Redesigning a nanobody against an AgmX/PglI domain

The surface this nanobody covers is made of helix, a short strand and neighbouring loops, with charged side chains scattered among leucine, proline and alanine. It belongs to an AgmX/PglI C-terminal domain-containing protein from Sandaracinus amylolyticus. Every structure and binding verdict here comes from computation, not experiment.

Target sequence: MLALALALVSLARADVPPPRPWYALVVREVRVVEAHAPTEDRDRAVLDVHRAMAGFVERVERCARDHGAGAEQGIVRARVRFDRSELPTRTSVVESTLGSAHRACVAEVLPSLAMRPAPRGDVTLDVVIASERRFAW

Starting nanobody: EVQLVESGGGLVQAGGSLRLSCAASGSISGFSVRRWYRQAPGKQRELVASILSLGDTYYVDSVKGRFTISRDNAENTLYLQMNSLKPEDTAVYYCWDWDLDDEDEDYWGQGTQVTVSS

This is the structural model for those sequences.
């Protein structure tokens, strides 16, 4: 179905420039890597962080664009710790194959991830974000 | 090294307003996260509000619409405007500066007491 749709567009207009690839950030994974908190709080952290990802990705994309990020594919693996707080008390970029603008913007926005209520202890999550190729029409 | 000094706390009647300030000594990173936490008697310290260097703000539900966090980067000062104060806002308020450019560097102020009488 997708391949057919792309073929039809390509055949329809010879004078139209070919579609340019663009890249969108998507969430690949949210998982607990360490927790000293009730199981309910750990499960809530995953759910709340997952819910926050659309807004997070949008802010990172805007930040990266404002800092001159080019088109690129890759991943960022981030680590986020909530220690009795609705917002992170520690964050890090564990691994990145994306350029400095994307990496810096992920780091800048990570502290805005929220879970509610705050955990009764600490919860640490990994979040994997990928820049994936898309096609513009 | 950064030192943080809060001011502006005090005694106020319910419904009143206070403005807290947190002055920072030393150089603050352009990629700093700044927050207010509070600790009421017999309770754990809790988040109140947060502001990113990009200007994005966050408030816990109990203070939304009543409190406003802001920062003045030229003066290295963080503010918390507290309106419509309630007795449950009584706590020691702490400012917090987290330097994202310098791993593991975070700083706490000594706190300022806010007491809201009925």

Numbering runs sequentially along each chain, with no antibody scheme. Each candidate makes one replacement in the best binder so far, called the reference, and is compared with it.

1. Q: Binder Arg35, in CDR1, rests against target Leu87 and hydrogen-bonds to the backbone of target Pro88 and Pro111. Does Arg35Thr do anything to predicted binding? A: Yes, it weakens it greatly, and the reference stays. The candidate has no reliable docked position. Threonine is probably too short to reach the backbone carbonyls that arginine can bridge.

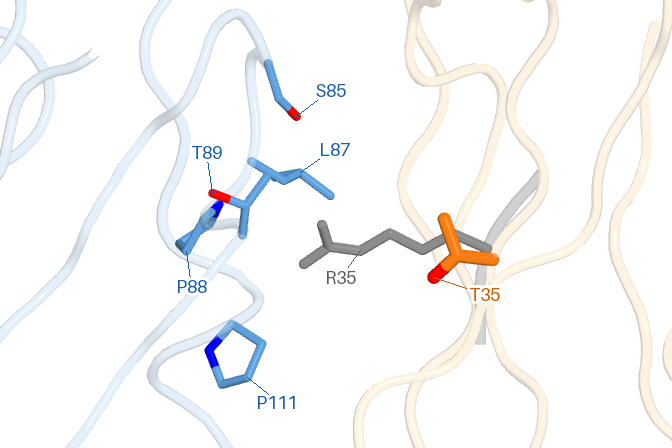
Arg35Thr laid onto the reference pose near target Leu87, Pro88 and Pro111, with the old side chain gray, the new one orange and target residues blue. These views use one predicted model apiece and draw its polar contacts as dashes; only those that persist from model to model count as bonds in the text.

2. Q: Binder Tyr58, in CDR2, hydrogen-bonds to target Glu86 and lies against Leu87 and Ala114. Briefly: Tyr58Arg and binding? A: It is predicted to impair it severely, so tyrosine stays. No convincing complex emerges. Arginine gives up the ring that covers those nonpolar residues, and its charge may be unwelcome near target Arg59 and Arg116.

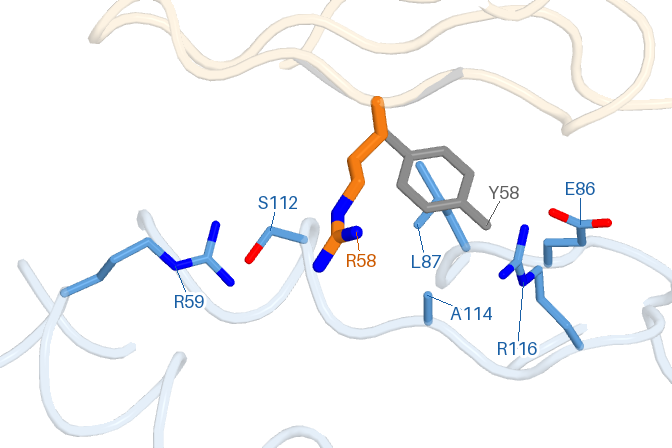
Tyr58Arg laid onto the reference pose near target Arg59, Glu86, Leu87, Ala114 and Arg116.

3. Q: Binder Asp104, in CDR3, forms a salt bridge with target Arg90. Could you tell me whether Asp104Trp improves affinity? A: No, predicted affinity drops sharply, and the candidate is set aside. Its placement on the target is uncertain. Trading a small acid for a bulky neutral ring removes the charge pairing and may also disturb the loop.

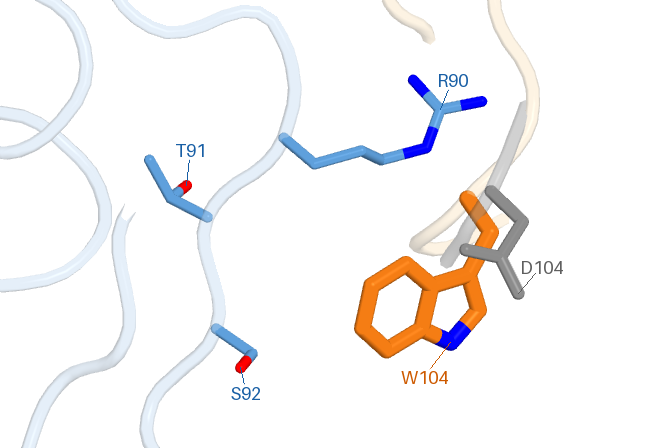
Asp104Trp laid onto the reference pose near target Arg90, Thr91 and Ser92.

4. Q: Binder Ser50, in CDR2, only grazes target Leu87. Would Ser50Tyr tighten or loosen the grip? A: The model has it loosening the grip a great deal, so serine stays. No dependable binding geometry appears. A light contact need not mean spare room, and the ring probably crowds the target.

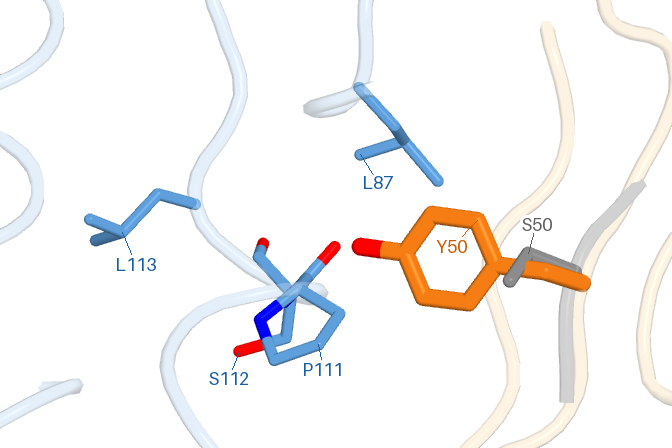
Ser50Tyr laid onto the reference pose near target Leu87, Pro111, Ser112 and Leu113.

5. Q: Ser50Lys puts a flexible, charged chain where the binder's serine brushes target Leu87. Would you keep it or drop it? A: Drop it; predicted binding suffers badly. Again the nanobody finds no trustworthy position. Lysine and tyrosine differ chemically but both far outsize serine, which suggests a shortage of space. Burying a charge could add to the cost.

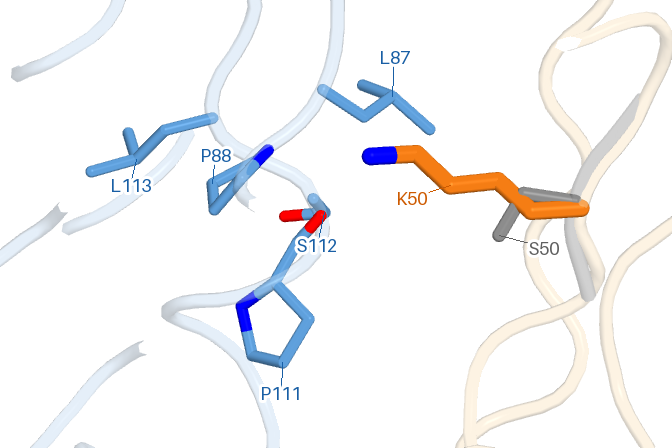
Ser50Lys laid onto the reference pose near target Leu87, Pro88, Pro111 and Ser112.

6. Q: Binder Leu100, in CDR3, sits against target Pro111. How would Leu100Tyr change engagement with the target? A: Computed engagement is much weaker, and the reference is unchanged. The complex cannot be modelled with confidence. Aromatic rings often stack well on proline, but this one may be too long to fit against the target helix.

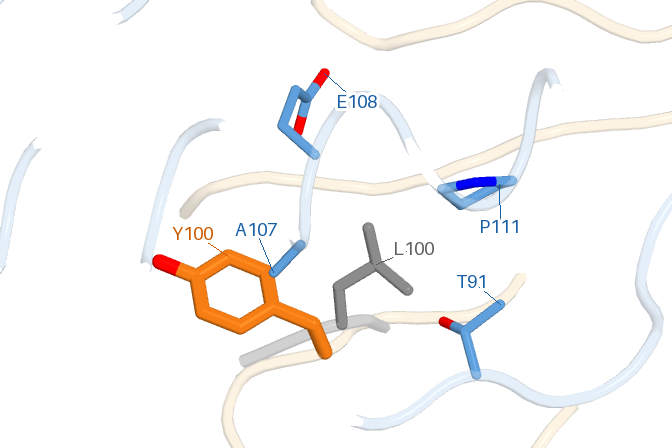
Leu100Tyr laid onto the reference pose near target Thr91, Ala107, Glu108 and Pro111.

7. Q: Binder Tyr58 gives target Glu86 a hydrogen bond while covering Leu87 and Ala114. Does Tyr58His do anything to binding? A: Yes, it is predicted to weaken it, though less drastically than arginine, and tyrosine stays. The docking is again doubtful. Histidine keeps a ring, but a smaller, more polar one that probably cannot do both of tyrosine's jobs.

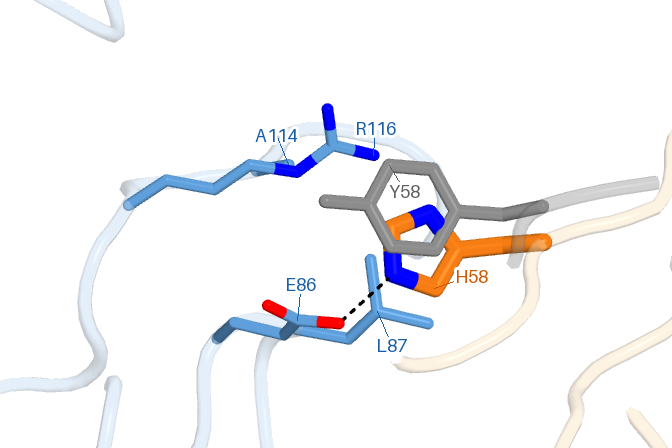
Tyr58His beside target Glu86, Leu87, Ala114 and Arg116.

8. Q: Binder Phe31, in CDR1, makes only glancing contact with target Glu108. Briefly: Phe31Ser and binding? A: It improves predicted binding greatly, and this candidate becomes the reference. The serine has no consistent target contact in this model, so contacts do not explain the gain. Removing a large, greasy ring from beside an acid may let the loop settle more comfortably.

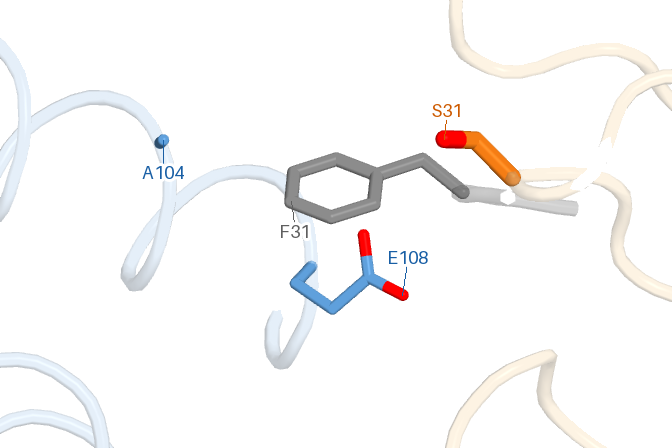
Phe31Ser beside target Ala104 and Glu108.

9. Q: Binder Asp101, in CDR3, makes no lasting contact with the target. Could you tell me whether Asp101Tyr improves affinity? A: No, predicted affinity is about steady, and aspartate stays. Tyrosine finds no regular partner either. The position probably faces solvent, where size and charge matter little.

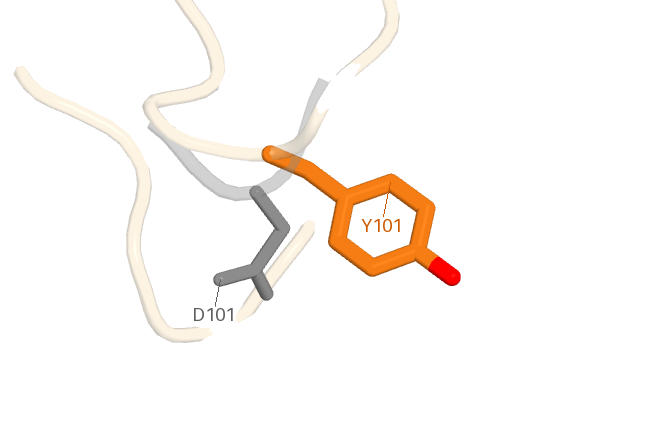
Asp101Tyr, with no target residue close enough to be drawn.

10. Q: In the current reference, binder Tyr58 hydrogen-bonds to target Glu86 and Arg116 and still covers Leu87 and Ala114. Would Tyr58Glu tighten or loosen the grip? A: It is expected to loosen it considerably, so it is not kept. Glutamate does form salt bridges with target Arg59 and Arg116, but loses tyrosine's nonpolar contacts and its bond to Glu86. With arginine and histidine also worse, tyrosine's broad ring and hydroxyl seem to matter more than charge pairing.

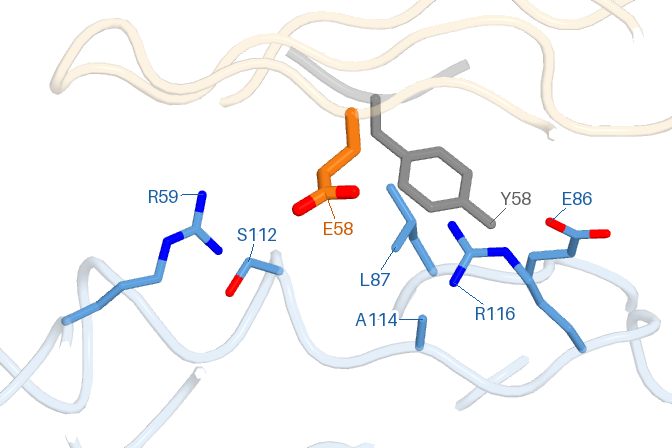
Tyr58Glu beside target Arg59, Glu86, Leu87, Ala114 and Arg116.

11. Q: Binder Trp98, in CDR3, spreads over target Thr89, Arg90, Thr91 and Pro111. Would you keep Trp98Tyr or drop it? A: Keep it; predicted binding improves, making this the new reference. Tyrosine still leans on target Arg90 and adds a hydrogen bond to the Thr91 backbone, while binder Leu100 loses touch with target Pro111. A well-placed bond to the strand may outweigh the lost coverage.

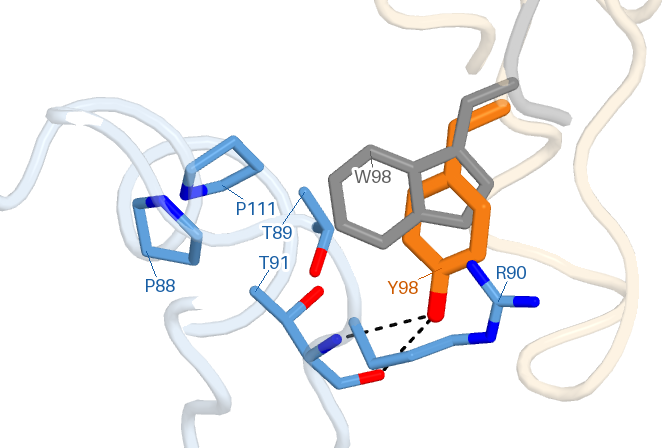
Trp98Tyr beside target Thr89, Arg90, Thr91 and Pro111.

12. Q: Binder Glu103, in CDR3, lies against target Ser92. How would Glu103Pro change engagement? A: Modelled engagement is essentially unchanged, and glutamate stays. Proline touches Ser92 too, so the charge seems dispensable. Elsewhere, binder Ser53 loses its hydrogen bond to target Glu108 and binder Val60 parts from target Glu86, with no clear net cost.

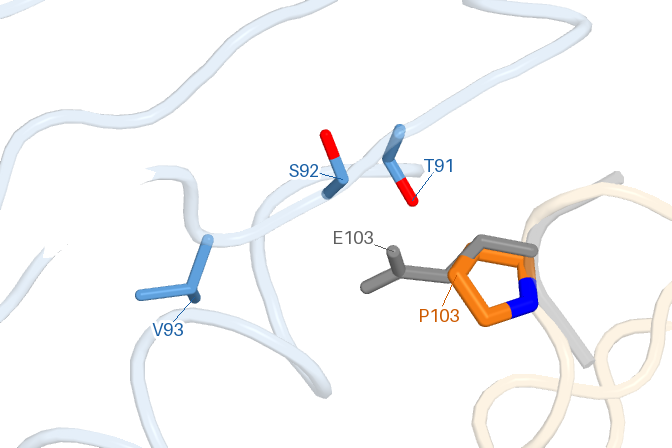
Glu103Pro beside target Thr91, Ser92 and Val93.

13. Q: Binder Arg35 still touches target Leu87 and bonds to the backbone of Pro88 and Pro111. Does Arg35Ser do anything to binding? A: Yes, the prediction is far weaker, so arginine stays. As with threonine, no credible docking results. A short hydroxyl side chain apparently cannot replace arginine's reach and hydrogen-bonding head, even in an improved binder.

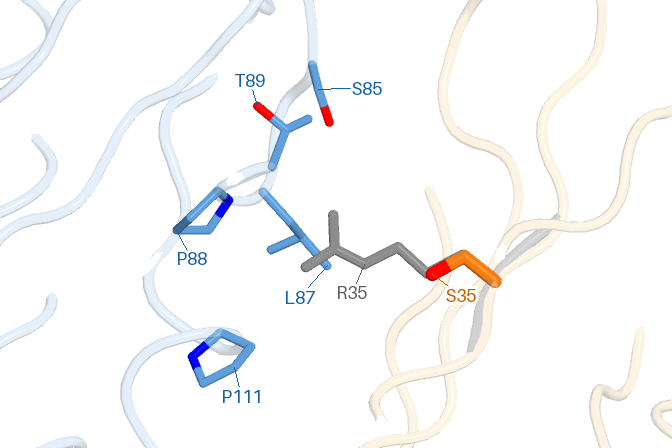
Arg35Ser laid onto the reference pose near target Leu87, Pro88 and Pro111.

14. Q: Binder Leu100 now rests against target Glu108. Briefly: Leu100Val and binding? A: It improves predicted binding, and valine joins the reference. The shorter side chain nestles against target Ala107, Glu108 and Pro111. Given the loss with tyrosine, a compact nonpolar residue probably fits this turn of helix best.

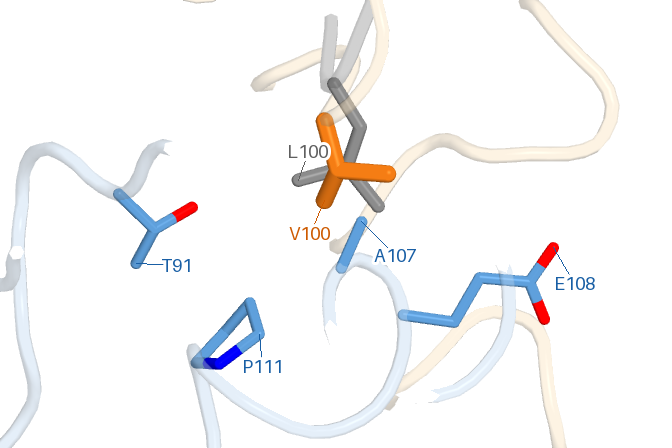
Leu100Val beside target Thr91, Ala107, Glu108 and Pro111.

15. Q: Binder Tyr98 leans on target Arg90 and hydrogen-bonds to the Thr91 backbone. Could you tell me whether Tyr98Asn improves affinity? A: No, computed affinity falls steeply, and tyrosine stays. The model cannot place this candidate securely. Asparagine can hydrogen-bond, but it likely lacks the reach and flat aromatic face that both tyrosine and tryptophan offer.

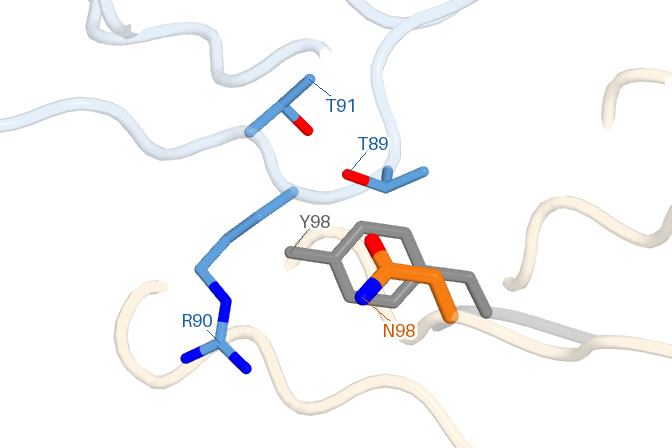
Tyr98Asn beside target Thr89, Arg90 and Thr91.

16. Q: Binder Leu52, in CDR2, lies against target Pro111 and Ser112. Would Leu52Val tighten or loosen the grip? A: Neither, by prediction, so leucine stays. Valine just brushes target Ser112, and binder Tyr58 gains packing against target Glu86. Binder Val100 slips off target Ala107 and Glu108, and binder Ser31 loses a hydrogen bond to Glu108 that it has in the current reference. The contacts do not explain why this costs so little.

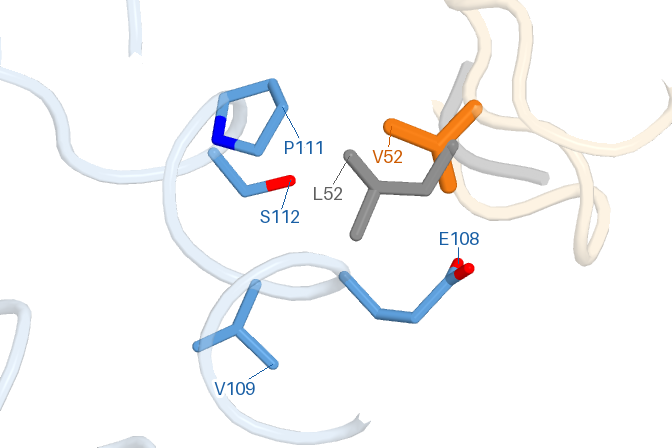
Leu52Val beside target Glu108, Val109, Pro111 and Ser112.

The best design overall is candidate 14, carrying Phe31Ser, Trp98Tyr and Leu100Val. Its modelled interface is confident, and it is predicted to bind far better than the starting nanobody.

Final nanobody: EVQLVESGGGLVQAGGSLRLSCAASGSISGSSVRRWYRQAPGKQRELVASILSLGDTYYVDSVKGRFTISRDNAENTLYLQMNSLKPEDTAVYYCWDYDVDDEDEDYWGQGTQVTVSS

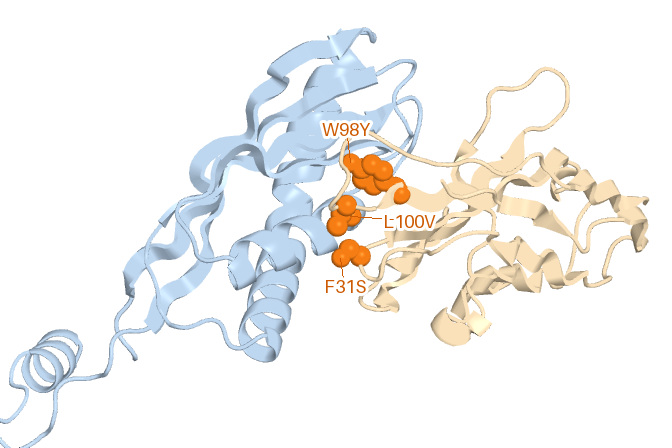
The whole final complex, with the target pale blue, the binder pale orange and side chains that differ from the start as orange spheres.

What does this target want from a binder? The predictions favor arginine at binder position 35, reaching the backbone of target Pro88 and Pro111, and tyrosine at 58, covering target Leu87 and Ala114 while bonding to Glu86. At binder position 98 they favor an aromatic ring against target Arg90, preferably tyrosine with its bond to the strand backbone. They favor small side chains nearby in the binder: serine at 31 and 50, and valine at 100 against the target helix.

Binder acids also meet target arginines in the final model: Asp56 pairs with Arg59 and Arg62, Asp61 with Arg116, and Asp106 with Arg90, though none of these is tested by replacement. Binder Asp104 looks worth keeping too, although its early salt bridge is absent from the final model. Binder positions 52, 101 and 103 each tolerate the replacement tried.

The predictions argue against shortening binder Arg35, adding bulk at 50, 100 or 104, and giving up the ring at 58 or 98, even where, as at 58, salt bridges come in exchange.